# Reading a minibinder interface, one substitution at a time

The target is an aldehyde-activating protein from Pseudomonadota, possibly a single domain of it: MEGQCLCGAVTVNAPDSQHIGACHCGICRRWGGGGPMLAVHCGTDVTVSGMEQVKTFASSDWAERAFCSQCGTHLYYRLLPTGEYFVPAGLFEGATLEIESQIYIDKKPDYYDLANDTPMLTEAQVLAEFEATQAETTPVNR

The starting design is an 86-residue minibinder: DSLADRMSRLAKRRFENLMKRPEDYTLEELRFLLEMFTFVLMHADDVAKEEKDPKKKKRYKKYEKDLMEYMRKTAKLYKELKAAQQ

Co-folded model of the target and the binder:
């Protein structure tokens, strides 16, 4: 999949995907201007061209957010310990994408709802799913 | 103890099991661990930001540091295993 900022100075190339995750947390809403971040998890196999026009902001010790310095288009969130990219779905205009899930639904303000019929998880519910998986991945015999 | 305390203990245990026998894990299992560590990290950061008690805040910040290390090492194993299967 290929995406471009509004002015064309930055191009993002990522593996094909069909899935959008929606994050309703306060940081995602403040960065994006009021709605959820609708992101495609692109993994590490992402190529960015036009890097001289890319500005980054370290939103935490473990994450950075990138935008085009010329037009302000938001380009990606990068999880620093893993190098994984999460790209706003709107960057990929030609792609067929579907919202798969919503997280941090407990942080969503009342002024919007997504009409999509998806799983909706609170922070606590996301963590509980990990806790409910078998307590340990015990290796089987070699 | 708090949700952050409980989830960080679970994450540490699963990371320790991974480091004992990394060869026993599939790409899917490594991805699951990466997702878990990421969400536990995000929770620890959220509670650290709001925490007024300096001792608790320091503990939650330590969880963040530990989880970043778990993520870094687990991602390295993921990349190595993925490359070996190609």
């Amino acid at each position: 999949m290929e995406g471009q900022c509004l002015c064309g100075a930055v191009t993002v190339n990522a593996p094909d995907s069909q899935h959008i995750g929606a994050c309703h947390c306060g940081i995602c809403r403040r960065w994006g201007g009021g709605g959820p971040m609708l992101a495609v998890h692109c993994g590490t196999d992402v190529t960015v061209s036009g890097m001289e026009q890319v500005k980054t902001f370290a939103s935490s010790d473990w994450a950075e957010r990138a935008f085009c310095s010329q037009c302000g288009t938001h380009l990606y969130y990068r999880l620093l310990p893993t190098g994984e990219y999460f790209v706003p779905a709107g960057l990929f205009e030609g792609a067929t994408l579907e919202i798969e899930s919503q997280i941090y639904i407990d942080k969503k303000p009342d002024y919007y709802d997504l009409a999509n019929d998806t799983p909706m998880l609170t922070e606590a519910q996301v963590l509980a799913e990990f806790e409910a998986t078998q307590a340990e991945t015990t290796p089987v015999n070699r | 103890d708090s949700l952050a305390d409980r989830m960080s203990r679970l994450a540490k245990r699963r990371f320790e099991n991974l480091m004992k026998r990394p060869e026993d894990y599939t790409l899917e299992e490594l991805r699951f661990l990466l997702e878990m560590f990421t969400f536990v990290l995000m929770h620890a950061d959220d509670v650290a930001k709001e925490e007024k008690d300096p001792k608790k805040k320091k503990r939650y910040k330590k969880y963040e540091k530990d989880l970043m290390e778990y993520m870094r090492k687990t991602a390295k194993l993921y990349k190595e295993l993925k490359a070996a299967q190609q």

The site includes a target helix bearing E123, V126, L127, F130 and E131, strand residues such as L79, E84 and I103, and loop residues such as D61, W62, P81 and T82. The binder's first helix lies against the target helix, its second reaches across the site, and its third mainly meets the loops.

Every structure and binding effect here is a computed prediction, and none has been measured, however plausible it seems. Each step makes one substitution in the parent, meaning the best design so far.

## 1. L34I

Q: Binder L34, in the second helix, just grazes target T82. Does L34I make the binder–target association less stable?

A: No, the predicted association becomes more stable, and this variant becomes the parent. I34 brushes target T82 and E84, while binder F39 gains contact with target Y104. Isoleucine branches closer to the backbone than leucine, which may adjust how this helix sits.

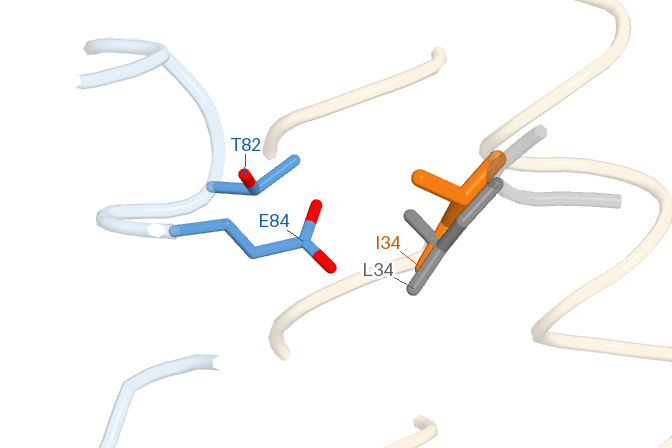
L34I is shown with the old side chain in gray, the new one in orange, and target T82 and E84 in blue. Only one of the repeated predictions is pictured each time, with dashes for its possible hydrogen bonds; a bond that most other predictions lack is treated as absent in the text.

## 2. D45S

Q: Binder D45, in the second helix, rests against target W62. In your view, is D45S a gain or a loss for binding?

A: Seemingly neither; the prediction is a wash, and the parent stays. Serine still meets target W62, suggesting that this contact needs no negative charge. Elsewhere, binder E64 approaches the similarly charged target D61, and binder F39 loses target Y104, so that contact alone may not explain the gain from L34I.

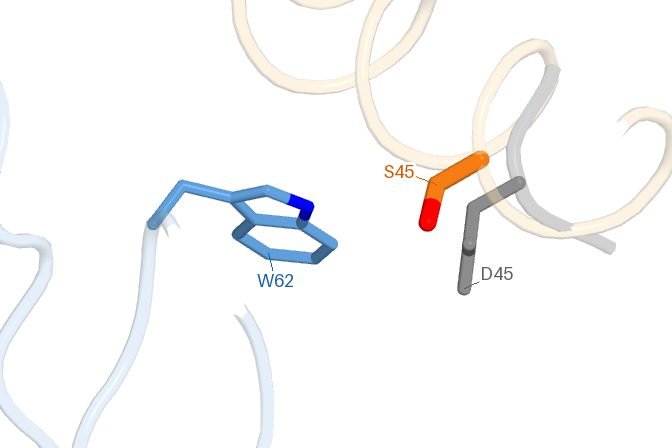
D45S is shown with target W62.

## 3. H43N

Q: Binder H43, in the second helix, hydrogen-bonds to target E123 and lies against both it and target L127. Which direction does affinity move with H43N?

A: Predicted affinity stays roughly put, so H43 is retained. Asparagine makes the same contacts, hydrogen bond included. Its amide can apparently do the work of the histidine ring.

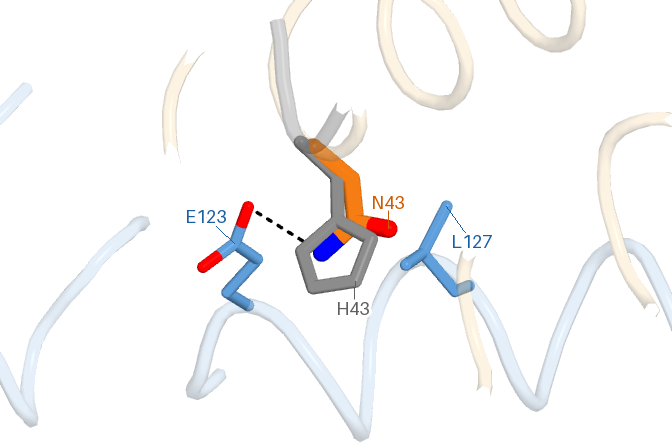
H43N is shown with target E123 and L127.

## 4. D46E

Q: In the parent, binder D46 of the second helix forms a salt bridge with target K107 but sits near the acidic target E123. What does D46E do to affinity?

A: It leaves computed affinity essentially alone and is not carried forward. Glutamate keeps both the attractive and the repulsive neighbor, so the extra methylene probably does little to their balance.

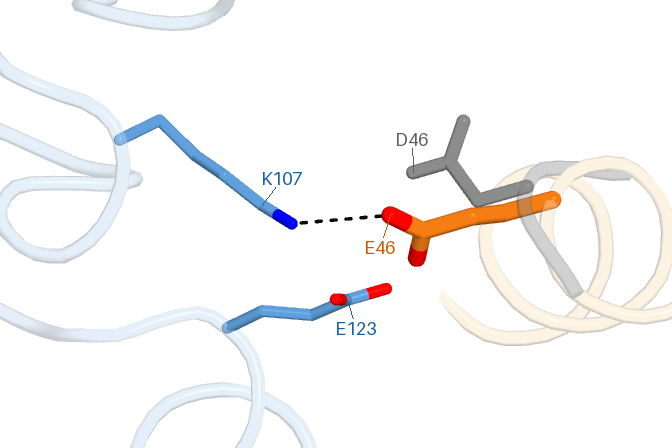
D46E is shown with target K107 and E123.

## 5. E64K

Q: Binder E64, in the third helix, has only glancing contact with target W62. True or false: relative to the parent, E64K would favor binding?

A: False; modelled binding is about the same, and the parent stands. Lysine forms a salt bridge with target D61 and settles against target W62. The cost of shedding water and ordering a flexible side chain may offset these attractive contacts.

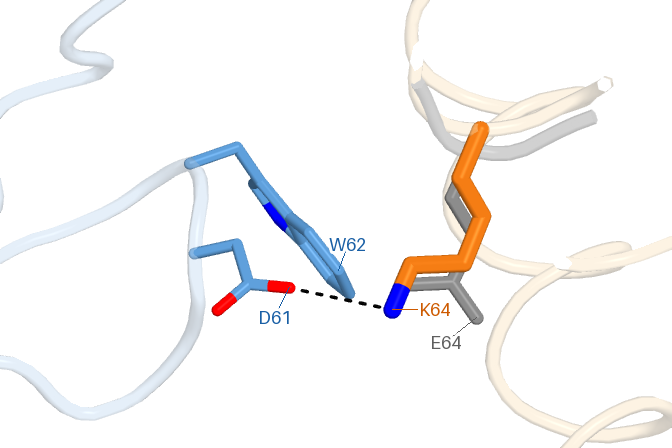
E64K is shown with target D61 and W62.

## 6. N17T

Q: Binder N17, in the first helix, has no lasting contact with the target. For N17T, what is the direction of any change in binding?

A: Steeply downward in the prediction, so N17 stays. Threonine skims target A132, and the binder moves. Binder R14 and F37 come against target F130, and binder E35 meets target F86, but binder L3, M7 and F32 lose target L127, E131 and F130, respectively. Threonine's modest helix preference might contribute, though the contacts do not reveal what triggers the move.

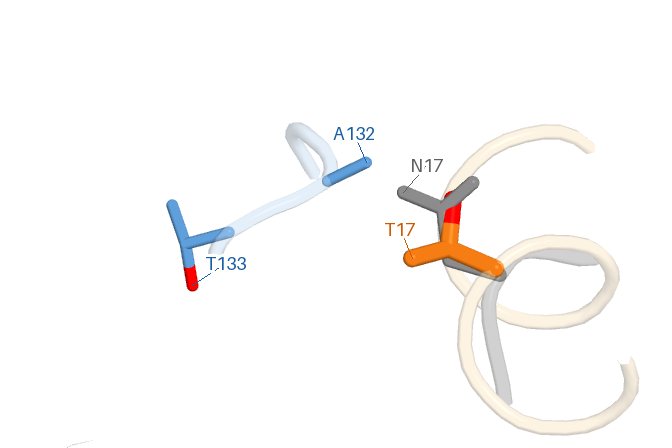
N17T is shown with target A132 and T133, the parent overlaid on the variant's pose.

## 7. D45E

Q: Return to binder D45, which leans on target W62. Does D45E make the association less stable?

A: Yes, the modelled association is less stable, and the substitution is dropped. Glutamate keeps the contact with target W62 and even adds a hydrogen bond to it, so the contacts do not explain the loss. Since aspartate and serine fare alike, the longer side chain may be harder to accommodate.

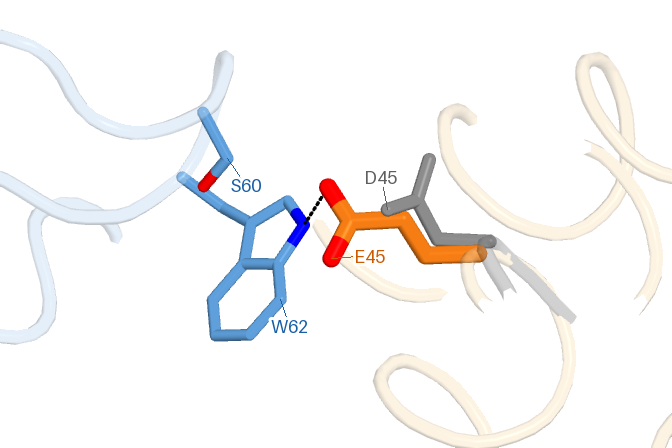
D45E is shown with target S60 and W62.

## 8. R31K

Q: Binder R31, in the second helix, makes a salt bridge with target E84. Would you call R31K a gain or a loss for binding?

A: Seemingly neither, as computed, and the parent is unchanged. Lysine keeps the positive charge but finds no consistent partner on the target. Losing the salt bridge at so little cost suggests that its net contribution is small.

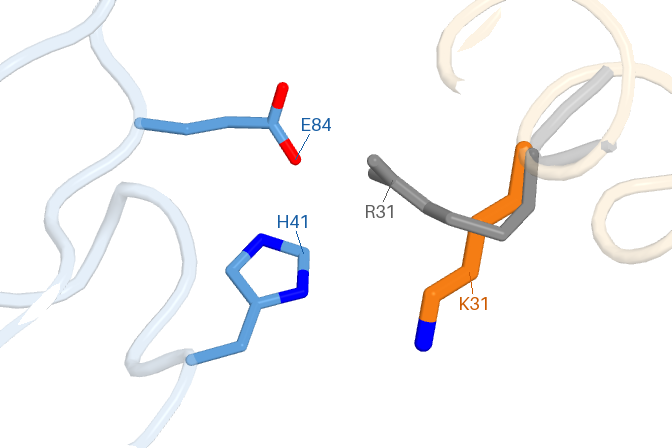
R31K is shown with target H41 and E84.

## 9. L33F

Q: Binder L33, in the second helix, makes faint contact with target A135. Which way does affinity move with L33F?

A: Predicted affinity moves far downward, so leucine is kept. The binder repositions, with the new ring against target F130. Binder E35 and F39 both lose that residue, and F39 also loses target Y104. The bulkier side chain may claim target F130 at the expense of its established partners.

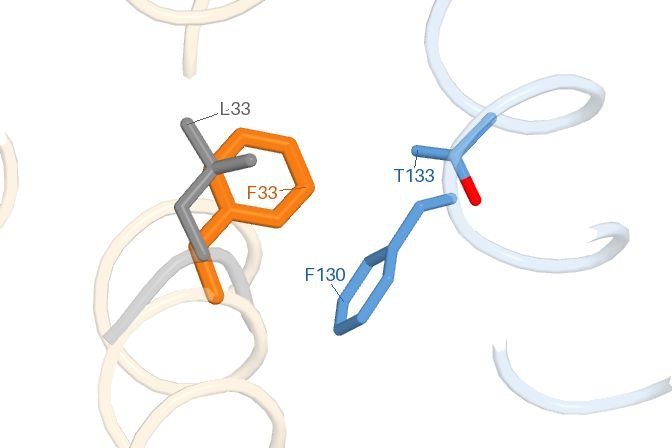
L33F is shown with target F130 and T133, the parent overlaid on the variant's pose.

## 10. R72V

Q: Binder R72, in the third helix, lightly brushes target P81. It is a basic question, but what does R72V do to affinity?

A: It reduces expected affinity and is set aside. Valine grazes target P81 and T82, and the binder sits differently. Binder M7 loses target E131, F32 loses target F130, and R14 trades its hydrogen bond to the target F130 backbone for simple packing. Binder L10 gains target L127, while binder E28 nears the like-charged target E100. Valine suits helices less well than arginine, which might underlie the rearrangement.

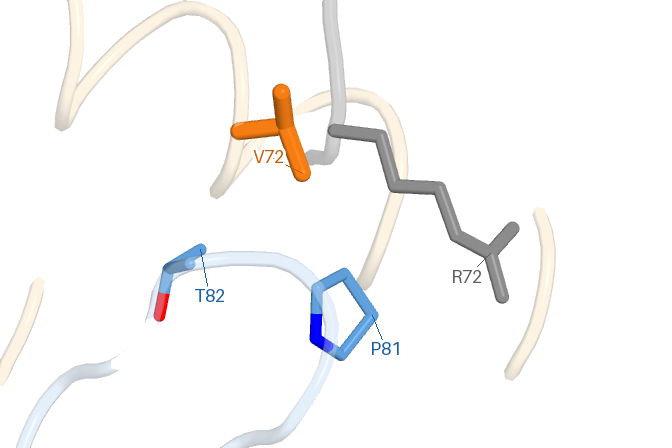
R72V is shown with target P81 and T82.

## 11. K79M

Q: Binder K79, in the third helix, has no regular partner on the target. True or false: K79M would favor binding?

A: False; it is predicted to disfavor binding strongly, and K79 stays. Methionine finds no partner either, yet the binder slides. Binder L3, R6 and M7 pick up target E123, L127 and V126, respectively, while the M7, R14 and F32 interactions lost in step 10 disappear again. The cause is presumably indirect, and the contacts at this position do not identify it.

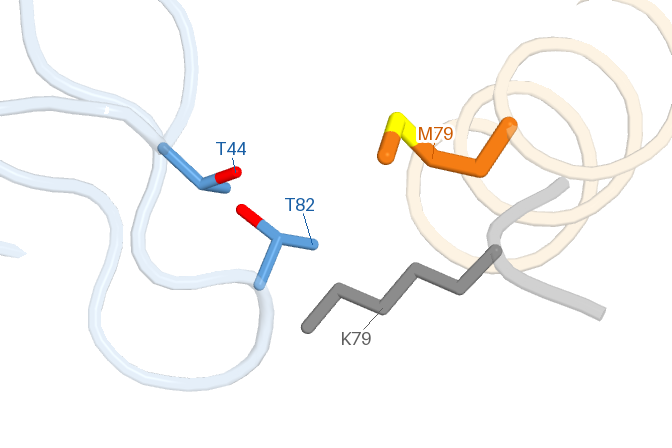
K79M is shown with target T44 and T82.

## 12. F39P

Q: Binder F39, in the second helix, nestles among target I103, Y104, V126 and F130. For F39P, in which direction does binding change, if at all?

A: Downward: predicted binding deteriorates severely, and the parent is retained. The variant cannot be placed reliably on the target, so there are no new contacts to read. Proline removes a large ring from a hydrophobic patch and lacks the backbone amide hydrogen that a helix relies on. Either change could be responsible.

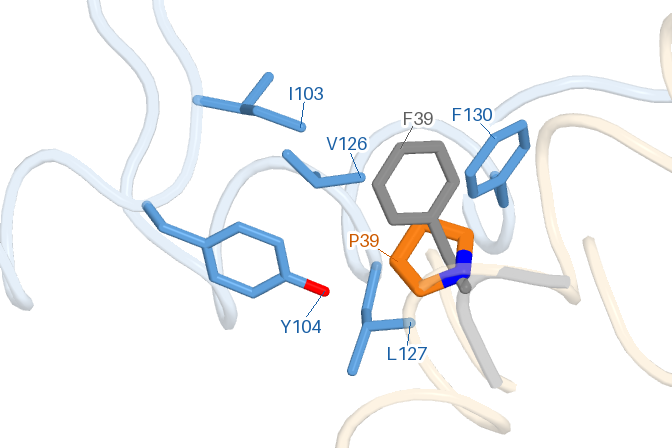
F39P is shown with target I103, Y104, V126, L127 and F130, the variant overlaid on the parent's pose.

## 13. K73E

Q: Binder K73, in the third helix, makes no persistent contact with the target. Does K73E make the association less stable?

A: No, computed stability is about the same, and the substitution is not adopted. Glutamate also stays clear of the target, which is probably why even a charge reversal passes unnoticed.

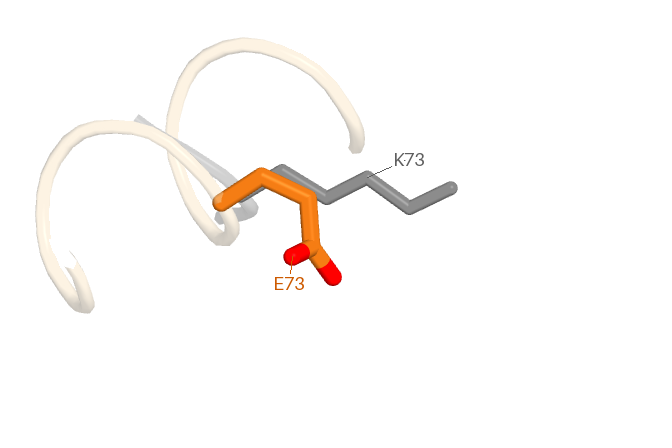
K73E is shown with no target residue near enough to draw.

## 14. M68F

Q: Binder M68, in the third helix, lies against target D61, W62 and P81. Is M68F a gain or a loss for binding, in your view?

A: The prediction suggests a wash, so methionine remains. Phenylalanine keeps target W62 and P81 and gives up target D61. These two target rings seem equally well served by a flexible hydrophobic chain or an aromatic one.

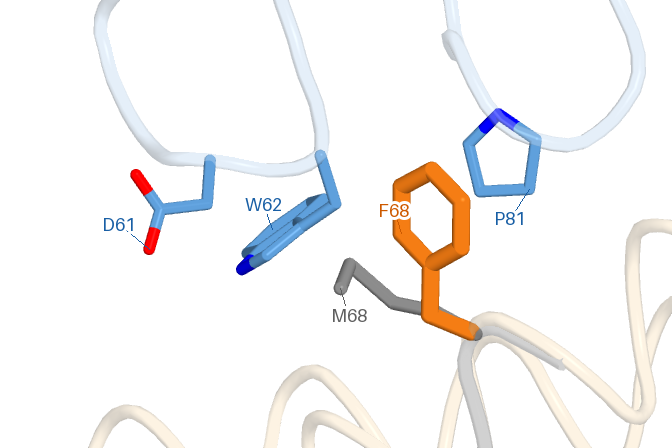
M68F is shown with target D61, W62 and P81.

## 15. N17Y

Q: Consider again binder N17, which has no settled target contact. Which direction does affinity move with N17Y?

A: Modelled affinity moves sharply downward, and the parent stands. Tyrosine does not engage the target, but the binder is displaced. Binder L3, L10 and R14 gain packing against target E123, L127 and F130, respectively, and the losses of steps 10 and 11 recur. Both a small branched residue and a large aromatic one fare badly here, so asparagine itself may help maintain the binder's shape or placement.

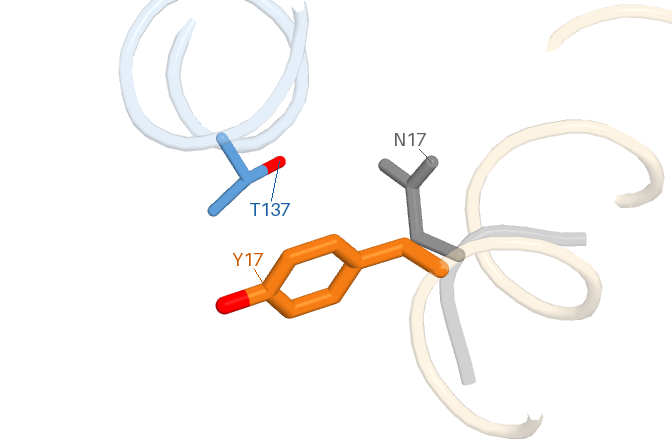
N17Y is shown with target T137, the parent overlaid on the variant's pose.

## 16. R31Q

Q: Binder R31 pairs with target E84 through a salt bridge. What does R31Q do to affinity?

A: It raises predicted affinity, and this variant becomes the parent. Glutamine hydrogen-bonds to target E84. A shorter, neutral side chain may keep a polar link at a lower cost in desolvation and flexibility. That reading also fits lysine, which keeps the charge, loses the link and brings no gain.

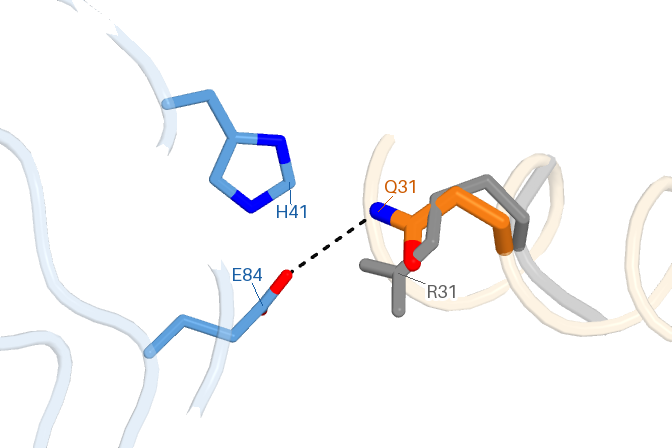
R31Q is shown with target H41 and E84.

## 17. M36Y

Q: Binder M36, in the second helix, presses against target F130. True or false: relative to the parent, M36Y would favor binding?

A: False; it is expected to disfavor binding, so M36 stays. Tyrosine still contacts target F130, but binder L3 loses target L127. The rigid, larger ring may fit less easily than methionine and nudge the first helix.

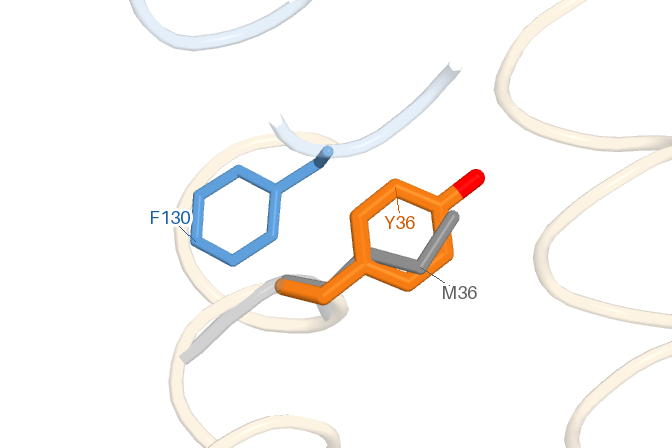
M36Y is shown with target F130.

## The resulting design

The best design overall carries L34I and R31Q and is predicted to bind better than the start, with a confidently modelled interface.

Its sequence is: DSLADRMSRLAKRRFENLMKRPEDYTLEELQFLIEMFTFVLMHADDVAKEEKDPKKKKRYKKYEKDLMEYMRKTAKLYKELKAAQQ

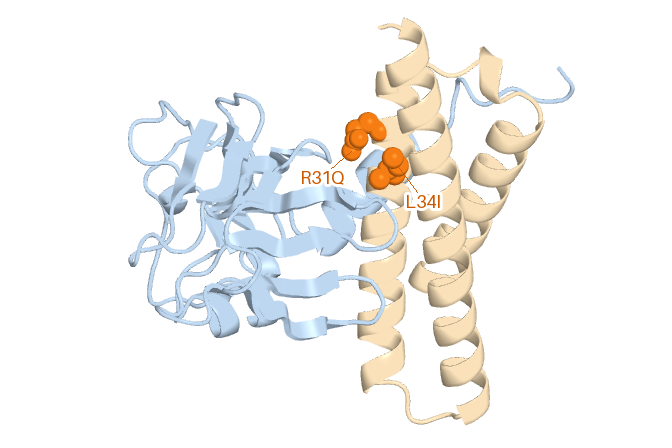
The whole final complex is shown with the target in pale blue, the binder in pale orange, and the side chains changed by L34I and R31Q as orange spheres.

## What this target wants from a binder

The predictions favor a hydrophobic center around target F130, supplied by binder F32, M36 and F39, with F39 also reaching target I103, Y104 and V126. Alongside it, binder L3 and M7 cover target L127, binder M7 meets target E131, and binder R14 hydrogen-bonds to the target F130 backbone. Several of these contacts repeatedly vanish in poorer variants, although among these binder residues only M36 and F39 are tested directly.

Near target T82 and E84, the predictions favor isoleucine at binder position 34 and a neutral, hydrogen-bonding glutamine at 31. Target W62 is covered by binder L41, M42 and M68, and phenylalanine serves about equally at 68. Binder position 43 accepts histidine or asparagine as a partner for target E123, and binder position 45 accepts a short aspartate or serine.

The predictions argue against proline at binder position 39, phenylalanine at 33, tyrosine at 36 and glutamate at 45. They also favor keeping binder N17, R72 and K79, where the replacements tried move the whole binder despite little direct contact. An added salt bridge or hydrogen bond is not enough on its own: the favored designs refine the edge of the interface while preserving the packing around target F130.